# Designing a minibinder against a HIT domain-containing protein

The target is a HIT domain-containing protein from the Microgenomates group.

Target sequence: MPKCIFCSIVQGEEPAQIVYEDPQSLAFLDKYPQSRGHLQLIPKKHYPRIYEIPEMGAFFTVAGRVIRAIIPVLGADHVTIATFGRQVTHAHLWIVPQYDREGEIKEGFGRKTTREEQKELVRALRVALKGV

Starting binder sequence: NDEDDLFLRIEWYKDGFILEFFINRDDDEINKKIIKQLYEMLSEKFDDVEELPPDPSYSGPSYRLRAYVPLEKSSLAEASDVIREFYQQVLKQ

Folding the sequences together gives this model.
Amino acid sequence: MPKCIFCSIVQGEEPAQIVYEDPQSLAFLDKYPQSRGHLQLIPKKHYPRIYEIPEMGAFFTVAGRVIRAIIPVLGADHVTIATFGRQVTHAHLWIVPQYDREGEIKEGFGRKTTREEQKELVRALRVALKGV
Amino acid sequence: NDEDDLFLRIEWYKDGFILEFFINRDDDEINKKIIKQLYEMLSEKFDDVEELPPDPSYSGPSYRLRAYVPLEKSSLAEASDVIREFYQQVLKQ
Repeated sequence: MPKCIFCSIVQGEEPAQIVYEDPQSLAFLDKYPQSRGHLQLIPKKHYPRIYEIPEMGAFFTVAGRVIRAIIPVLGADHVTIATFGRQVTHAHLWIVPQYDREGEIKEGFGRKTTREEQKELVRALRVALKGV
Repeated sequence: NDEDDLFLRIEWYKDGFILEFFINRDDDEINKKIIKQLYEMLSEKFDDVEELPPDPSYSGPSYRLRAYVPLEKSSLAEASDVIREFYQQVLKQ
């Protein structure tokens, strides 16, 4: 059967810039972010859609905690959460920080982040998300 | 076609968040039924619910509902029941 790319990230078989992890959830930087600090938040177990997560409330609690922690570090004005799922059938939330006068957010890929940009961002986000 | 999905967008602000539901099925009578049901569900949980005008960049019938949820009144976790019901109502069509 085809291998889910998000499951591969959870198992350490696909590289990702992980910034948050707990026993049930994982958050990592999007490779093609819509904005600076665009994260994917996923359950570690494979569920095809967000509404199939058994403890959906707990998952969204994590999302809220992540958002509150990253806003001050990134200087974000607000945060967009989106449930695009057609490209990857593993439940996920896009967490997309918005910085005053941002463009529209749509399904698809943004600009690929350079290695140097990711390194600085990962460090800042990991510090912010410690103990979330 | 390409933008005929049903999706959720949440805008998280300092003091609250906006739940926005977008409904764009081919059958407009189904859209109207879903919107009415969703409006009723949202209004039971939240005080500030409104239907928005159609998105002008989208060519088919489209319906948008928006609810503002103050963080002192609720959380994303508490809103998750409405989110789950929204997707279940959509999938029954």

Nothing here was measured in the lab: all structures and binding effects are computational predictions.

1. The first mutant, E11Q with Y87F, underperforms the starting design in silico. E11, on the binder's first strand, hydrogen-bonds to target T80, whereas the neutral glutamine only brushes it. On the binder's second helix, F87 still rests against target I50 and Y51 but lacks the hydroxyl that bonded to target T83. Either change could be responsible, and the starting design remains the parent sequence, the best design so far.

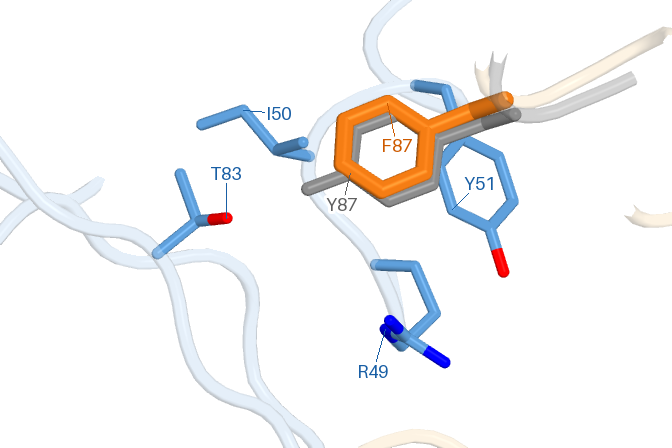
Binder Y87F beside target I50, Y51 and T83, with the old side chain in gray, the new one in orange and target residues in blue. In every panel, a dashed line is a polar contact in that particular model; the description keeps to bonds found in a majority of the models.

2. D5Y with I10R is predicted to impair binding severely, leaving no reliable bound pose. Binder D5 is a loop residue without a stable target contact, but I10 pairs its backbone with target I81 and packs against that side chain. A charged arginine plausibly suits this greasy spot poorly, though the substitutions are not tested separately.

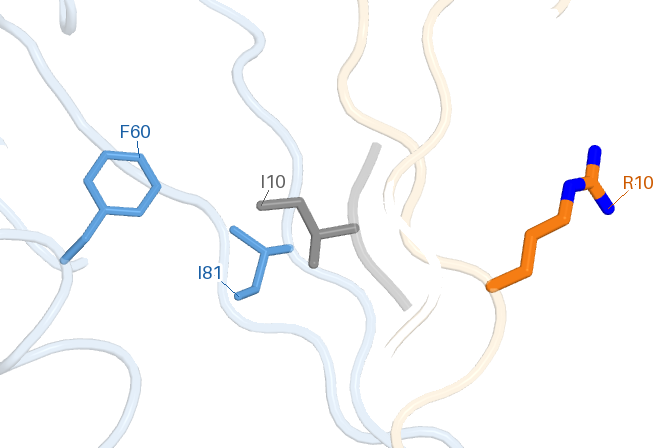
Binder I10R near target F60 and I81, with the mutant laid onto the earlier design's pose.

3. Pairing E11Q with L76I gives a predicted loss. The hydrogen bond to target T80 disappears again, and I76, on the binder's second helix, only grazes the target F60 that leucine leaned on. Binder A77 and S80 also give up packing, perhaps because a β-branched residue seats the helix differently. New contacts, including a salt bridge from binder E3 to target R49, do not make up the difference.

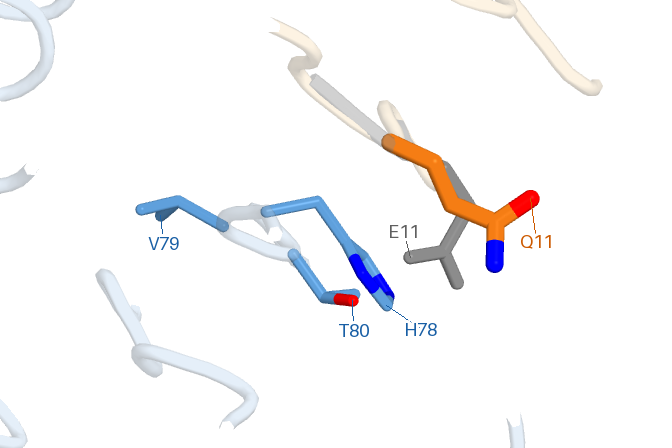
Binder E11Q beside target H78, V79 and T80.

4. L8D and Y87F together are predicted to destabilize the complex. Position 8, on the binder's first strand, meets the target only lightly with either residue, though aspartate brings a charge close to target I81 and A82. Binder F87 keeps target Y51 but loses I50 and the bond to T83. The unchanged binder E11 also lets go of target T80, so the effects reach beyond the substituted sites.

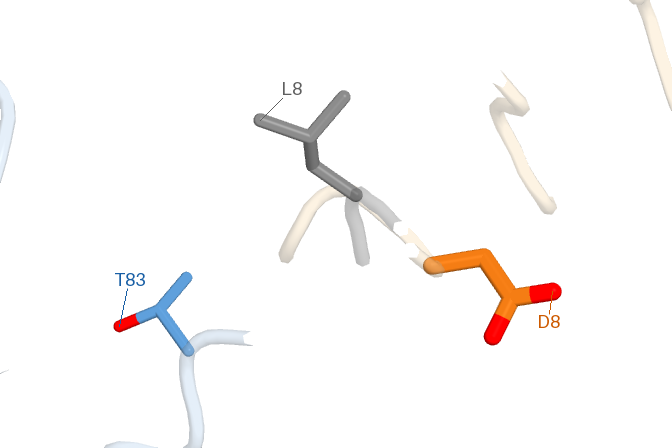
Binder L8D beside target T83.

5. The mutant carrying D2P and R84K outperforms the parent sequence in silico and takes its place. Binder position 2, in a loop, has no lasting target contact before or after. On the second helix, K84 still lies against target M56 but gives up arginine's hydrogen bonds to the backbone of target Y51 and I53. The contacts do not explain the gain.

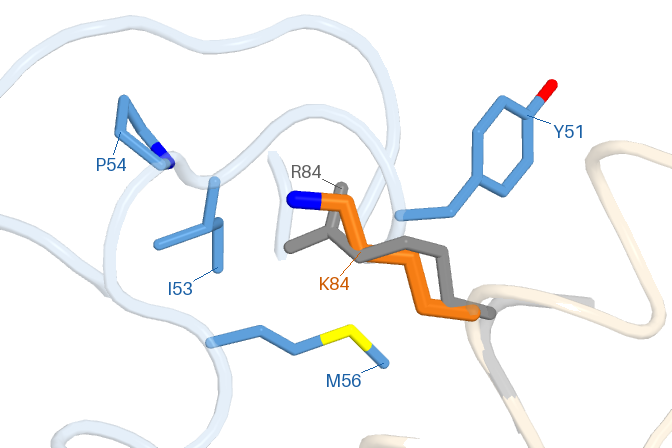
Binder R84K among target Y51, I53, P54 and M56.

6. D55R with S80A leaves predicted binding about the same, and the parent sequence stays. The charge reversal falls in a binder loop that does not engage the target. On the second helix, A80 sits against target M56 and F60 just as serine did, suggesting that this hydrophobic patch has little use for the hydroxyl.

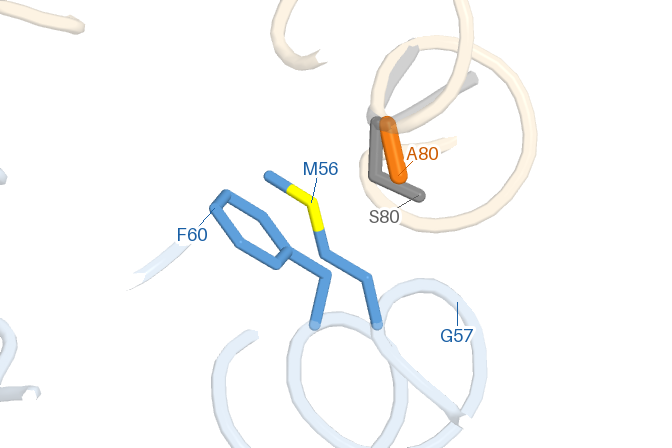
Binder S80A beside target M56, G57 and F60.

7. A large predicted loss follows from A77N with S80F. Binder A77 nestles against target G57, where the lack of a side chain lets a helix come close, and asparagine loses that contact. F80 trades target M56 for T61 while keeping F60. Binder L76 also comes off target F60, and binder E11 off target T80. The larger side chains probably crowd a close fit between helices.

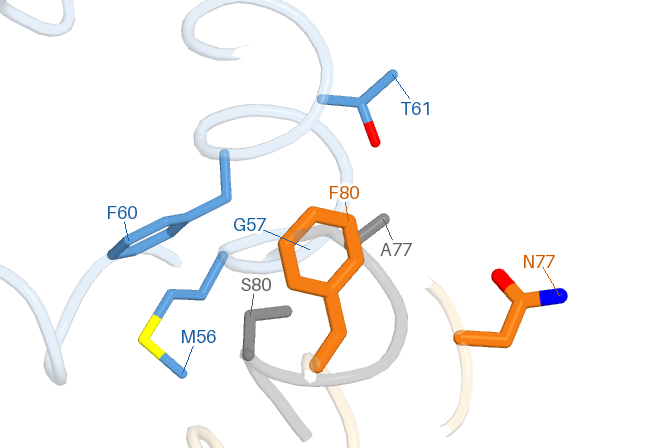
Binder S80F and A77N facing target M56, G57, F60 and T61.

8. E11S with A77N underperforms badly in silico, and no dependable pose emerges. Serine may be too short to reproduce binder E11's hold on target T80, while asparagine again adds bulk opposite target G57. Both positions have figured in earlier losses, but this pairing cannot apportion the blame.

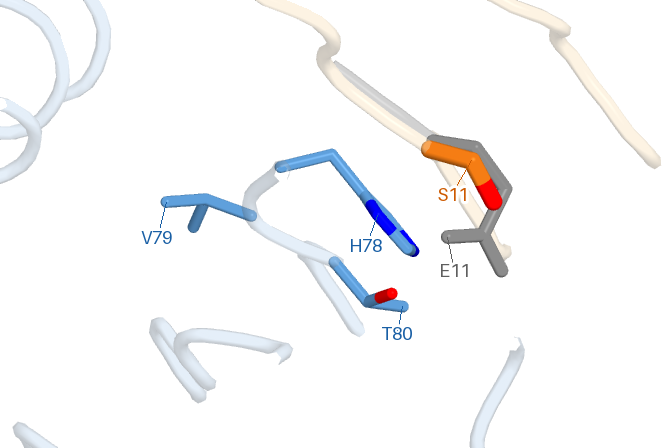
Binder E11S near target H78, V79 and T80.

9. L76M plus the reversion K84R is predicted to destabilize the complex substantially. Binder M76 keeps the contact with target F60, and R84 hydrogen-bonds to the backbone of target Y51, I53 and P54. Elsewhere, binder D4 loses a salt bridge to target R86, and binder E11 detaches from target T80. Extra hydrogen bonds at one site evidently do not guarantee a better prediction overall.

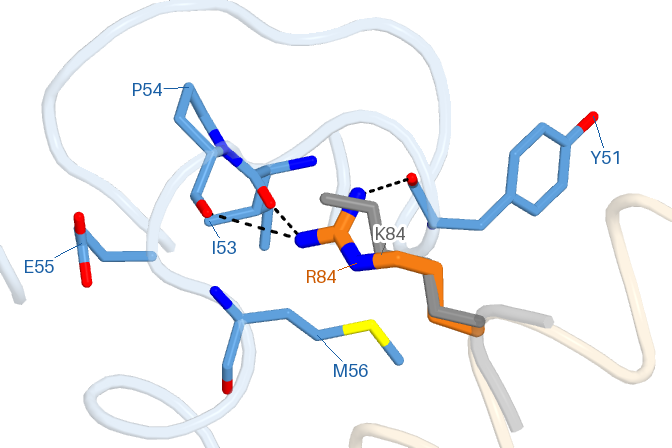
Binder K84R beside target Y51, I53, P54 and M56.

10. With L6Y and Y13Q, the predicted loss is large. Both sit on the binder's first strand, where Y6 gains only a glancing contact with target Y51. Binder Y13 had packed against target H78, and glutamine, lacking a broad aromatic face, does not hold that contact. Binder E11 moves from target T80 to H78, suggesting that the tyrosine helps position this stretch of strand.

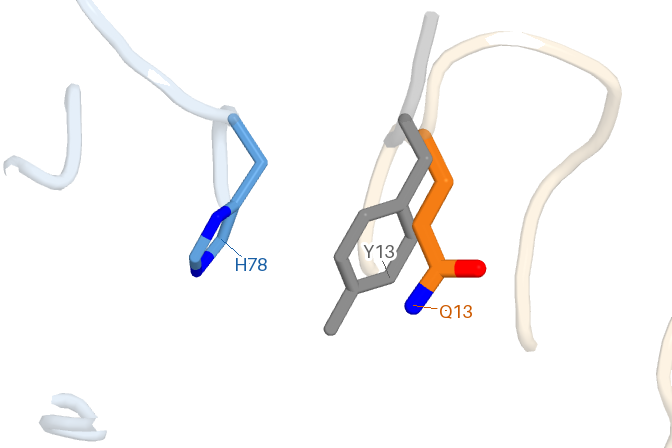
Binder Y13Q beside target H78.

11. E11K with Y13R is predicted to impair binding. Binder K11 abandons target T80 for a salt bridge with target E104, which binder R9 now pairs with too. Meanwhile, R13 scarcely reaches target H78, and binder D4 loses target R86. The new charge pairs appear to be a poor exchange for the original contacts.

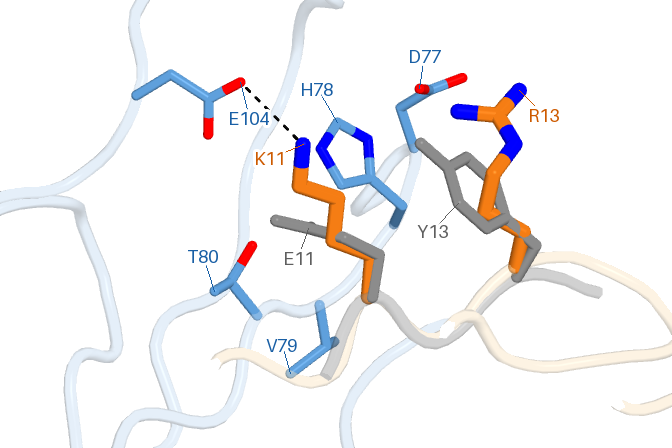
Binder E11K and Y13R near target H78, T80 and E104.

12. Combining A77E and K84Q falls far below the parent sequence in silico. Binder Q84 still touches target M56, but E77 leaves target G57 and only skims T61. The whole pose shifts, separating binder E11 from target T80 and binder W12 from target R68. As with asparagine, a larger polar residue at 77 may not fit, though Q84 could contribute.

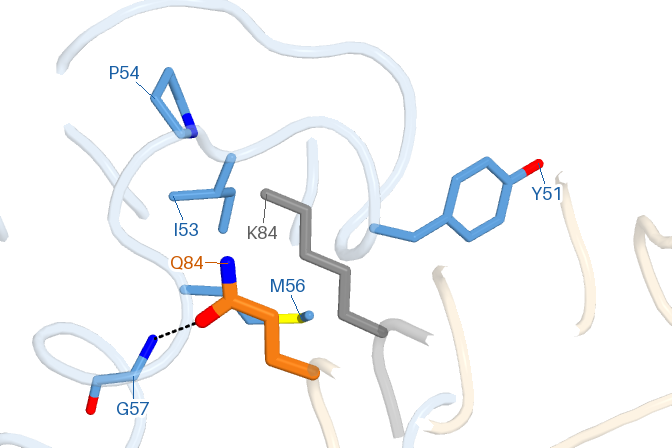
Binder K84Q near target Y51, I53, P54 and M56.

13. L8A with Y87F is predicted to destabilize the complex markedly. In the current parent sequence, binder L8 packs against target T83, and the shorter alanine barely reaches it. Binder D4 also loses its salt bridge to target R86. Position 87 rests on target Y51 with either ring, so a missing hydrogen bond to T83 cannot account for every loss involving Y87F.

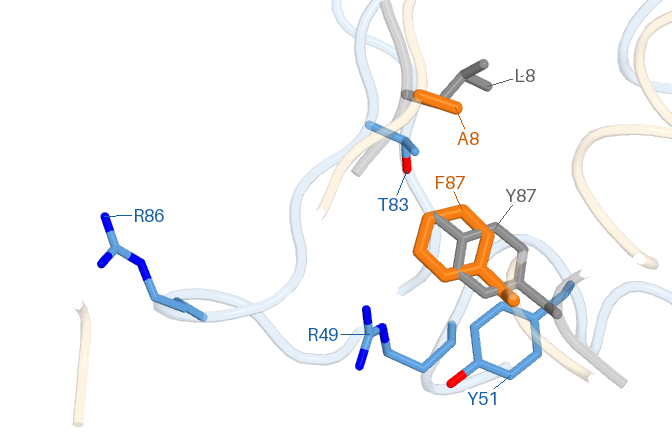
Binder L8A and Y87F near target R49, Y51, T83 and R86.

14. W12Y with L76M brings a predicted gain, and both enter the parent sequence. On the binder's first strand, the smaller Y12 keeps tryptophan's packing against target G64, I67 and R68 and its backbone pairing with V79. Binder M76 stays on target F60. Binder E3 gains a salt bridge to target R49, and binder F7 meets target F84. L76M also appeared in mutant 9, so its fortunes seem to depend on the accompanying substitution.

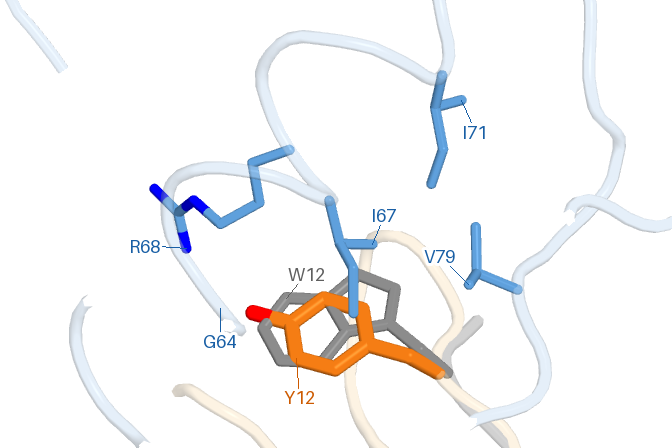
Binder W12Y among target G64, I67, R68 and V79.

15. L8I with K73E is predicted to improve binding, making this mutant the parent sequence. Binder I8 loses the packing and backbone hydrogen bonds that L8 makes with target T83 in the preceding model. However, E73, in the loop before the binder's second helix, forms a salt bridge with target R65, where lysine had no stable contact. Binder M76 adds target G64, and binder Y87 regains target I50. Matching the charge of R65 is a plausible source of the gain, although it is not isolated.

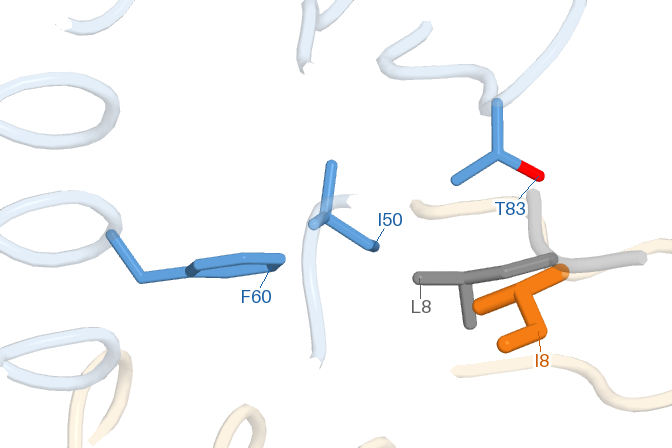
Binder L8I near target I50, F60 and T83.

16. Y12F with Y13L is predicted to impair binding sharply. In this parent sequence, binder Y12 hydrogen-bonds to target R68. Phenylalanine keeps the backbone pairing and touches target I81, but loses R68 altogether. Binder L13 makes only faint contact with target H78, and binder E11 releases target T80. Leucine's hydrophobicity seems no replacement for the ring at 13, though the missing hydroxyl at 12 may matter too.

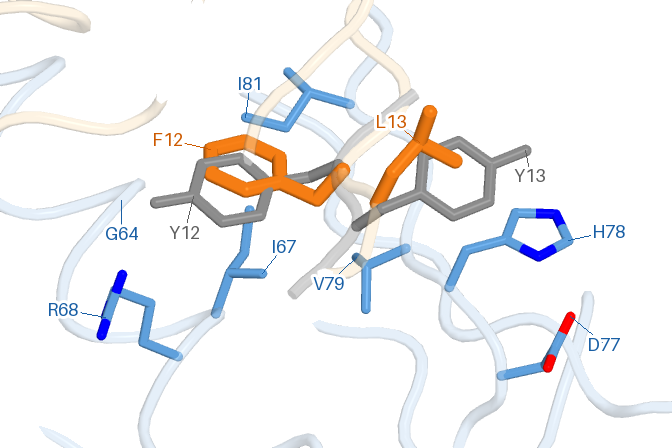
Binder Y12F and Y13L beside target G64, I67, R68, H78, V79 and I81.

17. The mutant with Y12W and S74D underperforms in silico. Binder W12 covers the same target residues as tyrosine but lacks its hydrogen bond to target R68, and binder M76 slips off target G64. Position 74, on the binder's second helix, has no persistent target contact with either side chain. The lost contacts may contribute, but an indirect effect of the aspartate is also possible.

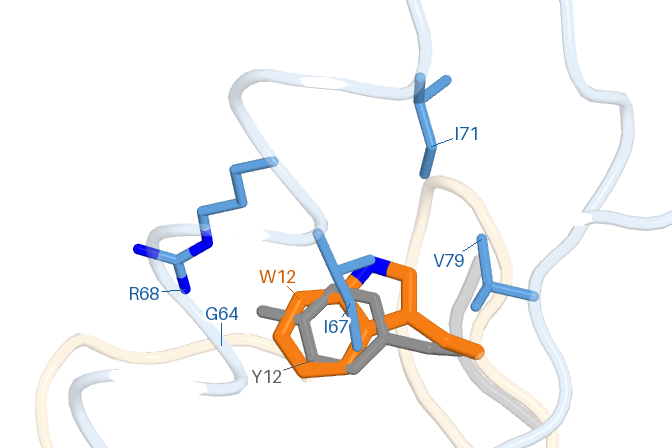
Binder Y12W among target G64, I67, R68 and V79.

18. N1D with S80A makes no appreciable difference in silico, so neither is kept. The binder's first residue only grazes target R49, even with a negative charge. Binder A80 again preserves the packing against target M56 and F60, although binder Y87 loses target I50. Serine and alanine look interchangeable at 80.

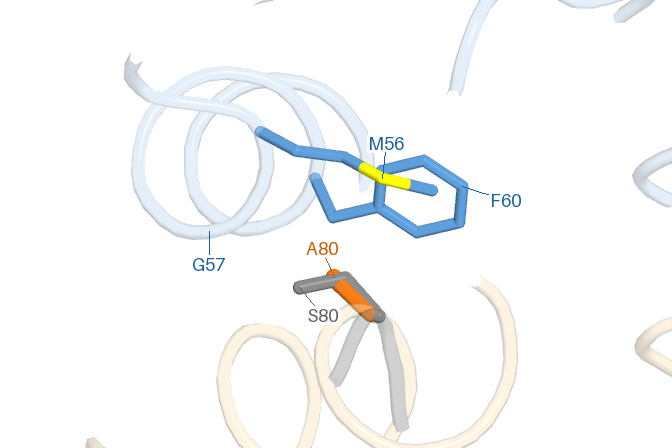
Binder S80A against target M56, G57 and F60.

19. I8F with Y12W is predicted to bind about as well as the parent sequence, which is retained. Binder F8 reaches target I50, F60 and T83, filling more space than isoleucine. At the same time, binder W12 gives up the hydrogen bond to target R68, binder M76 loses target G64, and binder Y87 loses target I50. The new packing may offset these losses, or both substitutions may simply matter little here.

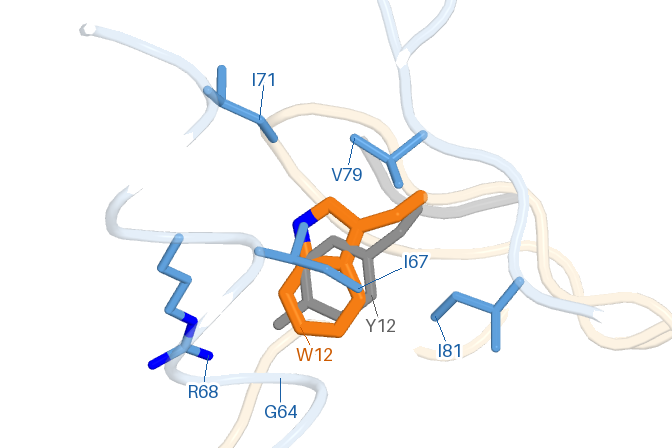
Binder Y12W near target G64, I67, R68, V79 and I81.

The best design overall is mutant 15, which carries D2P, L8I, W12Y, K73E, L76M and R84K. It far outperforms the starting design in silico, and its interface is modelled with confidence.

Final binder sequence: NPEDDLFIRIEYYKDGFILEFFINRDDDEINKKIIKQLYEMLSEKFDDVEELPPDPSYSGPSYRLRAYVPLEESSMAEASDVIKEFYQQVLKQ

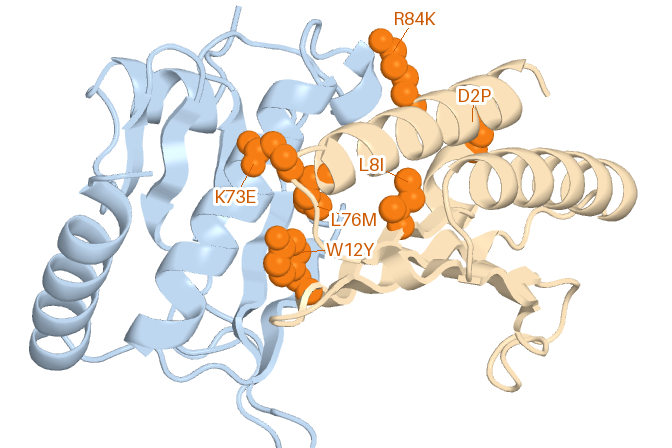
The whole final complex, with the target in pale blue, the binder in pale orange and side chains that differ from the start as orange spheres.

The predictions favor a binder that pairs a strand with the target's strand and lays a helix alongside. Binder positions 10 and 12 make the backbone bonds to target I81 and V79. The favored side chains are a hydrophobic isoleucine at 10, glutamate at 11 for target T80, and tyrosine at 13 for target H78. Every mutant that loses the contact between E11 and T80 underperforms in silico. Position 12 suits a large aromatic residue against target G64, I67 and R68, with tyrosine able to add a hydrogen bond.

On the binder's helix, the models favor small residues at 77 and 80, facing target G57, M56 and F60. Around them, M76, I83 and the long side chain of K84 cover the same hydrophobic patch, while Y87 and L91 rest on target Y51. At the margins, binder E3 and E73 complement target R49 and R65.

The predictions argue against bulk at binder positions 77 and 80, arginine at 10, shortening or charging the hydrophobic residue at 8, and replacing E11, Y13 or Y87. Because all substitutions were made in pairs, these preferences remain inferences, firmest where several mutants agree.